# Mutating a minibinder against a CBS domain-containing protein

The target is a CBS domain-containing protein from Synergistales.

Target sequence: MDIVAQDLMQKDLTVLLKDDLVIDAVKMFYIHKVTGVPVIEGDWHLVGFISESDILKATLPTYLEAITSSAFLSKEGELIFFDKIHDIGLKRVEEFMTKEVIYVDPTTSLISVVDLMMRKRVKRLPVVENGRFVGMIDRCAFCEFLMERGVLSE

Starting binder: QFYQPLSLARLIMAELERDGGLPPPAQNVARAAIARYEAAMRAEPGRPLSPEEQEVAEMLERFKAYLEEEERRQ

Backbone model:
Amino acid sequence: MDIVAQDLMQKDLTVLLKDDLVIDAVKMFYIHKVTGVPVIEGDWHLVGFISESDILKATLPTYLEAITSSAFLSKEGELIFFDKIHDIGLKRVEEFMTKEVIYVDPTTSLISVVDLMMRKRVKRLPVVENGRFVGMIDRCAFCEFLMERGVLSE
Amino acid sequence: QFYQPLSLARLIMAELERDGGLPPPAQNVARAAIARYEAAMRAEPGRPLSPEEQEVAEMLERFKAYLEEEERRQ
């Protein structure tokens, strides 16, 4: 029996559209307890992946500027900083997402999935079929698969 | 907590209206969103929904009806 990506993938999907806002991504991270989500356009075509690291990279220069200019020593400086962060939140996810997304198809073997995740150092691996996003595989998917299929709780 | 982006819910609704059915990823997103919505309602019965939450909830009810009908045909 060959275990493949389709057997490992989660069907409980969290995704964003490329025109969604950065604040929408932040809400997904907080509410659904995920560190990154795939980004699609129209016909479920995978176009990117946005992560907490992407948000950090987008906001860090503004935070560093505020620190070096002593913005937090005054109410006015603090308000200016948060206005700039708010403006970043209103930008589209496609401006900050990773566009070169590593993915597999549903028939990719378990061994190939694990090898790819280890060699490319990715935590989550999108599954794509005919250009369309169909699922996600988390790093611990193998252990989760075994627990669901090979271990009885009794 | 219940959060489903309005944009994605509207995309799925448009697909359902246009095609009379949903591709597998849309069905999976809909199932997950319905489950989260129902769990949130059980946890806080009677909590008023914002206008955006209400619009999403109405779309989820339609997705649920579609999914149940599809299961009966199989």

All structures and binding outcomes here are computed predictions, and none comes from an experiment.

## 1. A26L

In the starting design, Ala26 of the binder's second helix rests against the target's Trp44. What does leucine do here?

Prediction: A26L is computed to be strongly unfavorable, and the binder can no longer be placed reliably. There is probably room for only a small side chain against the tryptophan. The starting design remains the current lead.

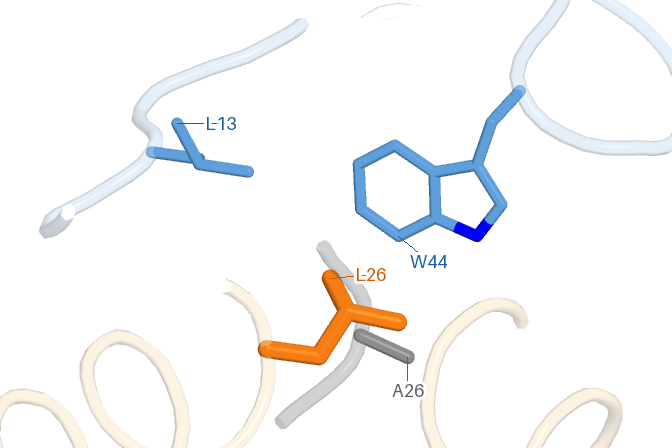
A26L with target Leu13 and Trp44, showing the old side chain in gray, the new in orange and target residues in blue. These views use one predicted model apiece and draw its polar contacts as dashes; a bond that most other predictions lack is treated as absent in the text.

## 2. L8A

The binder's Leu8, in the first helix, contacts the target's Val15 and Trp44. How does alanine compare?

Prediction: L8A is predicted to impair binding severely, leaving the binder's position uncertain. A methyl group likely covers too little of this hydrophobic patch.

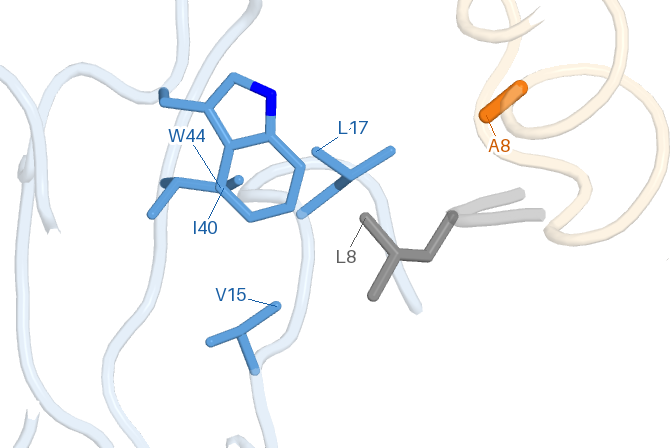
L8A overlaid on the earlier pose, with target Val15, Leu17, Ile40 and Trp44.

## 3. R36E

Arg36, in the binder's second helix, forms a salt bridge with target Asp12 and both touches and hydrogen-bonds to target His32. What if it becomes glutamate?

Prediction: R36E is computed to be roughly neutral and is not kept. Glu36 only grazes target Ile31 and His32, while the binder's Gln1 gains contact with Ile31. The salt bridge apparently contributes little.

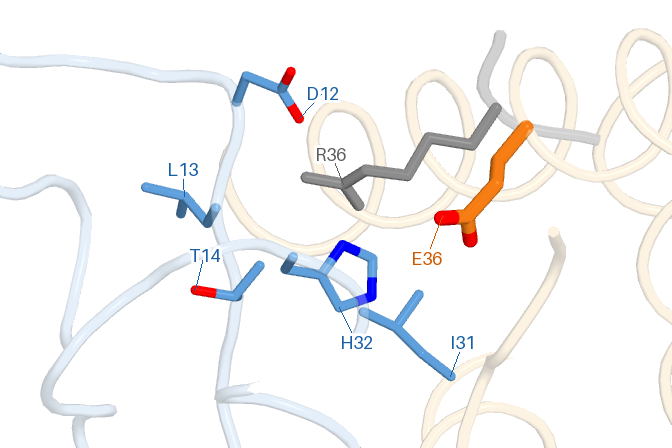
R36E with target Asp12, Ile31 and His32.

## 4. E15R

The binder's Glu15, in the first helix, hydrogen-bonds to target Trp44. How does arginine fare?

Prediction: Binding is predicted to be greatly impaired, and no dependable arrangement emerges. Glutamate can accept a hydrogen bond from the indole NH whereas arginine's side chain cannot, which may explain the loss.

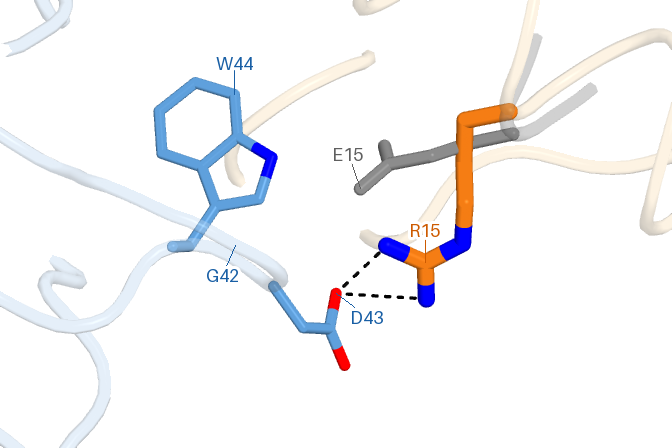
E15R with target Gly42, Asp43 and Trp44.

## 5. V29L

Val29, in the binder's second helix, sits against target Leu13 and Trp44. What follows from a change to leucine?

Prediction: This design is computed to be highly unfavorable. Leu29 keeps both partners, but binder Leu8 loses contact with Trp44, and binder Arg36 loses its hydrogen bond to target His32. The longer side chain may disturb the surrounding fit.

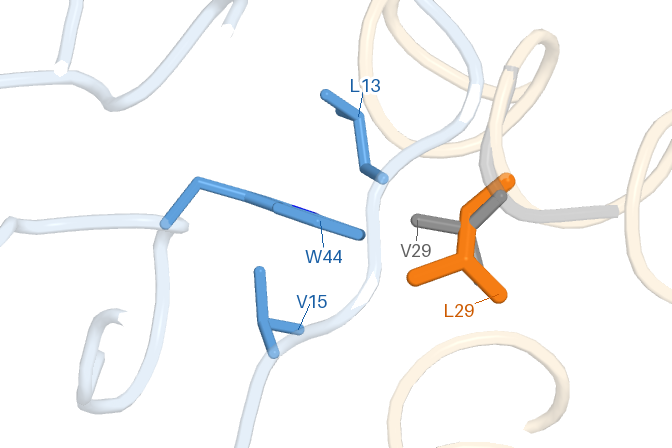
V29L with target Leu13, Val15 and Trp44.

## 6. N28K

The binder's Asn28, in the second helix, touches target Lys11. What happens with lysine in its place?

Prediction: N28K is predicted to impair binding sharply, with no well-defined complex. Repulsion between the two lysines could contribute.

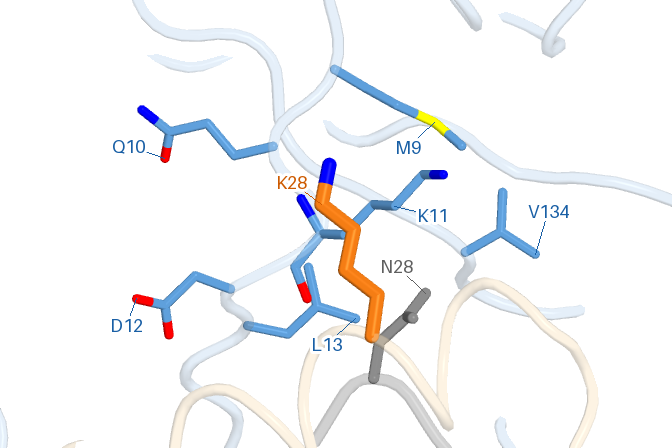
N28K overlaid on the earlier pose, with target Lys11, Asp12 and Leu13.

## 7. N28Q

What if the binder's Asn28, beside target Lys11, becomes glutamine?

Prediction: N28Q is also computed to be strongly unfavorable, and its placement is unreliable. Glutamine is uncharged, so repulsion cannot explain both results. Long, flexible side chains may suit this site poorly.

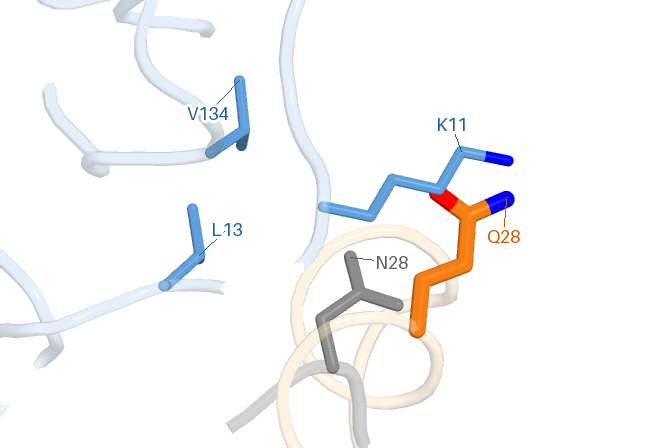
N28Q overlaid on the earlier pose, with target Lys11, Leu13 and Val134.

## 8. L8Y

The binder's Leu8 lies against target Val15 and Trp44. How does tyrosine compare?

Prediction: L8Y is predicted to impair binding greatly, and the binder finds no clear position. Together with L8A, this suggests that the patch needs a medium-sized hydrophobic group, with tyrosine too bulky or too polar.

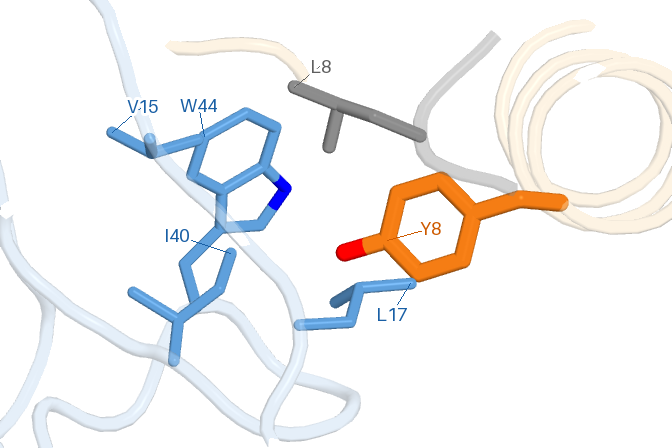
L8Y overlaid on the earlier pose, with target Val15, Leu17, Ile40 and Trp44.

## 9. P25E

Pro25, near the start of the binder's second helix, contacts target Trp44 and Val134. What does glutamate do here?

Prediction: The mutation is computed to be very unfavorable, giving no trustworthy complex. It probably brings a charge against a nonpolar surface, and it also gives up proline's rigidity.

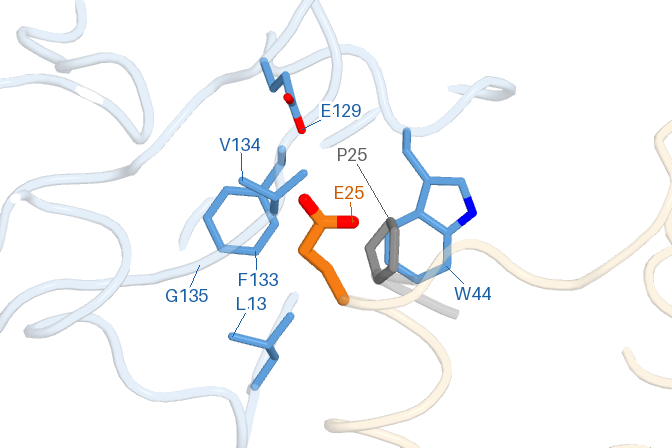
P25E overlaid on the earlier pose, with target Trp44, Glu129 and Val134.

## 10. N28Y

The binder's Asn28 contacts target Lys11. How does tyrosine fare there?

Prediction: N28Y is predicted to improve binding, and this design becomes the current lead. Tyr28 touches both Lys11 and Leu13 of the target. Binder Pro25 gains target Phe133, while binder Leu8 loses target Trp44. A flat, rigid ring may offer a packing surface that lysine and glutamine lack.

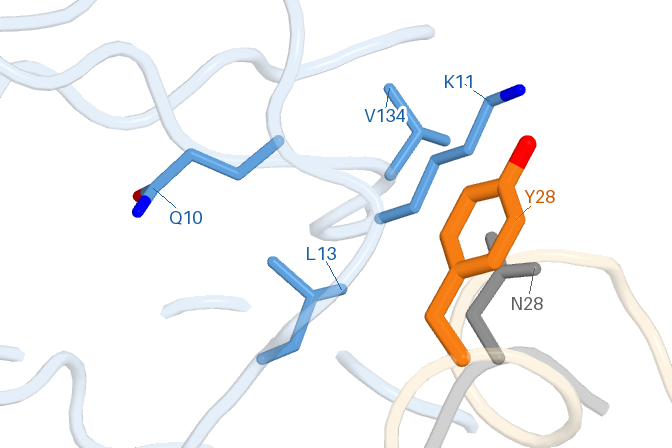
N28Y with target Gln10, Lys11, Leu13 and Val134.

## 11. R18M

In the current lead, Arg18 of the first helix forms a salt bridge with target Asp43. What if it becomes methionine?

Prediction: R18M is computed to be strongly unfavorable, and the binding mode becomes uncertain. Methionine is long but uncharged, so the missing salt bridge is a likely cause.

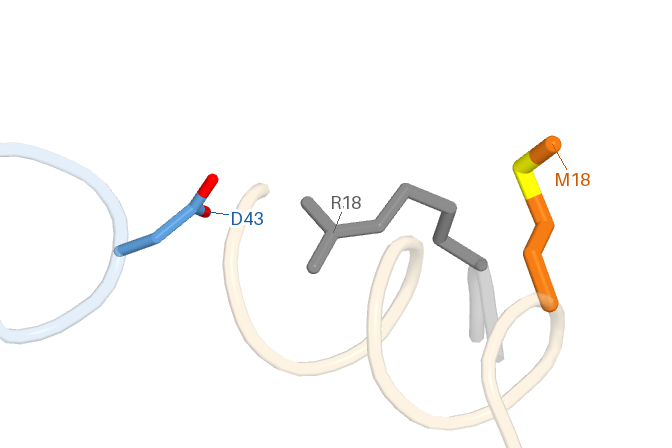
R18M overlaid on the earlier pose, with target Asp43.

## 12. M41R

Met41, in the binder's second helix, makes no consistent target contact. What effect does arginine have?

Prediction: Binding is predicted to be essentially unchanged, and M41R is not carried forward. Arg41 has no regular partner either, although binder Tyr3 adds packing against target Asp24.

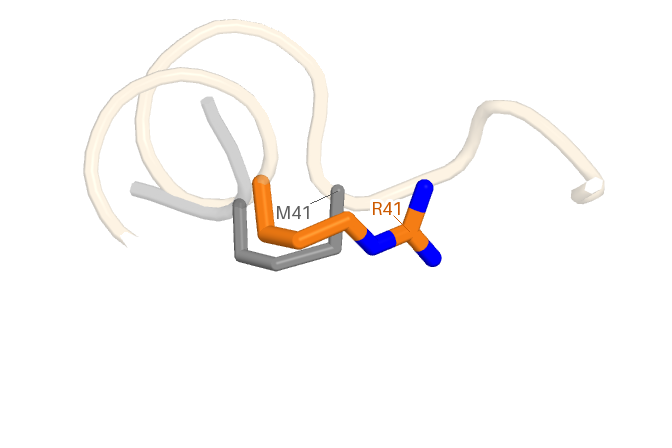
M41R, with no target residue near enough to draw.

## 13. V29T

The binder's Val29 contacts target Leu13 and Trp44. How does the similarly shaped threonine compare?

Prediction: V29T is computed to be highly unfavorable. The binder shifts, and Thr29 meets target Pro61 instead. Binder Tyr3 loses its backbone hydrogen bond to target His32, and binder Leu11 and Pro25 lose target Trp44 and Phe133, respectively. A hydroxyl likely suits the original hydrophobic site poorly, while V29L suggests that shape matters too.

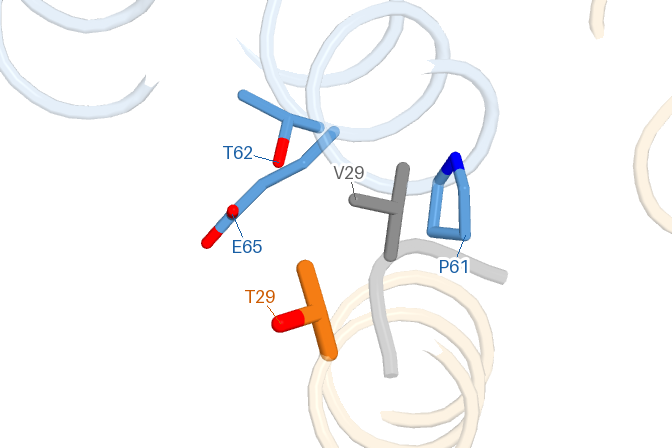
V29T, the old binder overlaid on the new pose, with target Pro61, Thr62 and Glu65.

## 14. R18L

The binder's Arg18 pairs with target Asp43. What happens with leucine?

Prediction: R18L is predicted to impair binding severely, with no convincing placement. Like methionine, leucine cannot form the salt bridge, which supports a role for the positive charge.

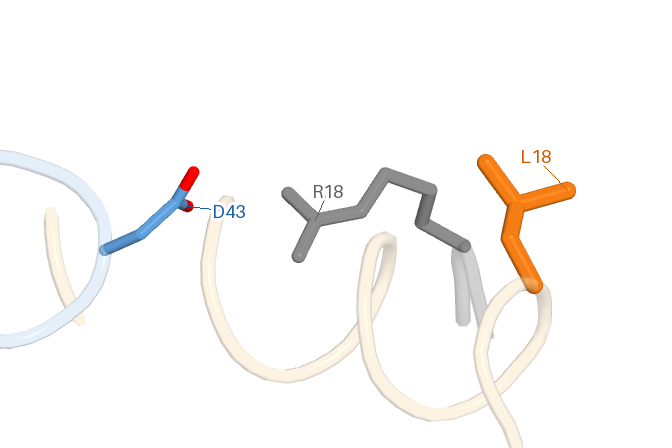
R18L overlaid on the earlier pose, with target Asp43.

## 15. P25L

The binder's Pro25 now touches target Trp44, Phe133 and Val134. How does leucine fare?

Prediction: P25L is computed to be very unfavorable, leaving the complex poorly defined. Since glutamate also fares badly, proline's compact ring or constrained backbone probably matters beyond hydrophobicity alone.

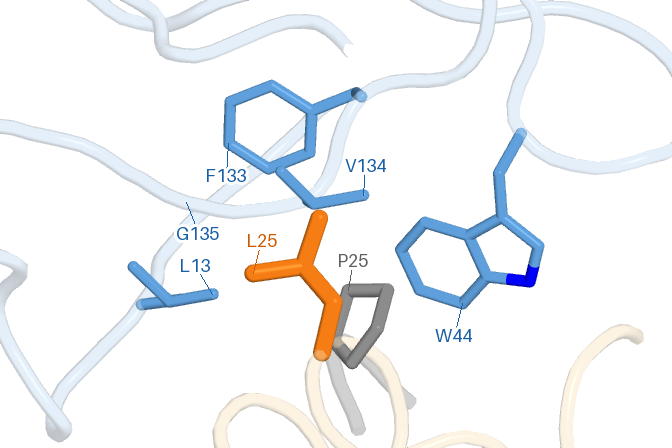
P25L overlaid on the earlier pose, with target Trp44, Phe133 and Val134.

## 16. Y37H

Tyr37, in the binder's second helix, has no persistent target contact. What does histidine do here?

Prediction: Y37H is predicted to improve binding and joins N28Y in the current lead. His37 has no regular target partner either. Binder Phe2 gains target Thr14 and His32, and binder Tyr3 adds packing against target Asp24. Binder Pro5, Leu11 and Tyr28 lose target Met28, Trp44 and Leu13, respectively. The effect seems indirect, and these contacts do not clearly explain it.

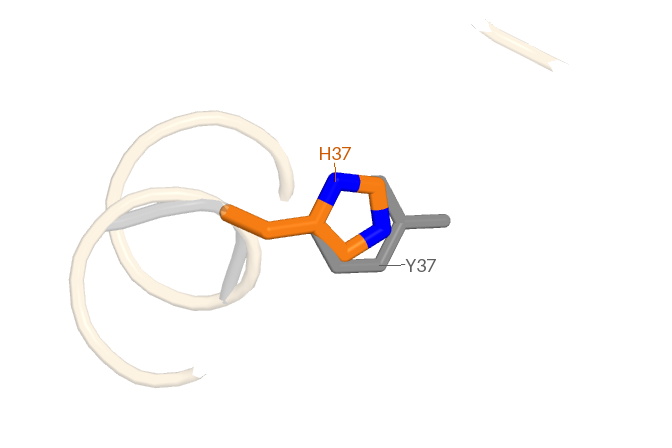
Y37H, the old binder overlaid on the new pose, with no target residue near enough to draw.

## 17. L6P

Leu6, early in the binder's first helix, makes no lasting target contact. What if it becomes proline?

Prediction: L6P is computed to be strongly unfavorable, with no reliable placement, and is discarded. A second proline directly after the binder's Pro5 may distort the neighboring backbone, which does meet the target.

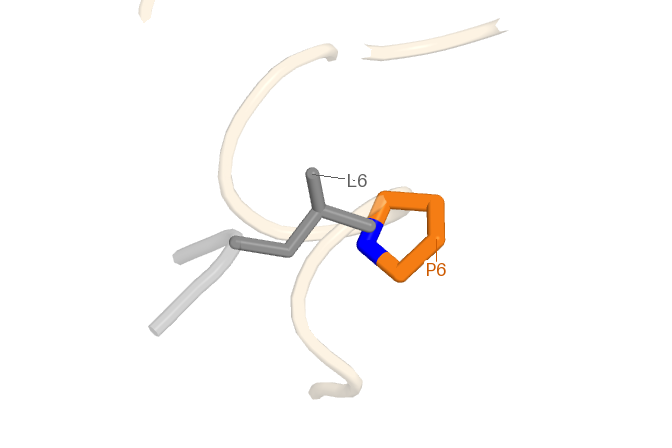
L6P overlaid on the earlier pose, with no target residue near enough to draw.

## The resulting design

The best design carries N28Y and Y37H and is predicted to bind far better than the starting one, with a confidently modelled interface.

Final binder: QFYQPLSLARLIMAELERDGGLPPPAQYVARAAIARHEAAMRAEPGRPLSPEEQEVAEMLERFKAYLEEEERRQ

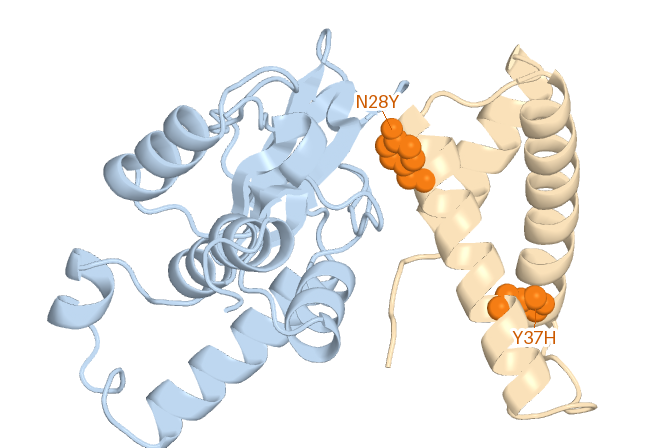
The whole complex, with the target pale blue, the binder pale orange and binder Tyr28 and His37 as orange spheres.

## What this target wants from a binder

The predictions favor a close hydrophobic fit around the target's Trp44. On the binder, that means a medium-sized leucine at 8, proline at 25, a small alanine at 26 and a nonpolar, branched valine at 29. They also favor a hydrogen-bond acceptor at 15 for Trp44, a positive charge at 18 for target Asp43, and an aromatic ring at 28 against target Lys11. Histidine is preferred to tyrosine at 37, for unclear reasons.

The binder's Phe2 through Pro5, Ser7, Leu11 and Ile12 also meet the target, but their preferences are untested. Positions 36 and 41 each tolerate the one mutation tried.

The predictions argue against resizing the binder's side chains at 8, 25, 26 and 29 or making them polar, reversing the charge at 15, removing it at 18, placing long flexible residues at 28, and introducing proline at 6.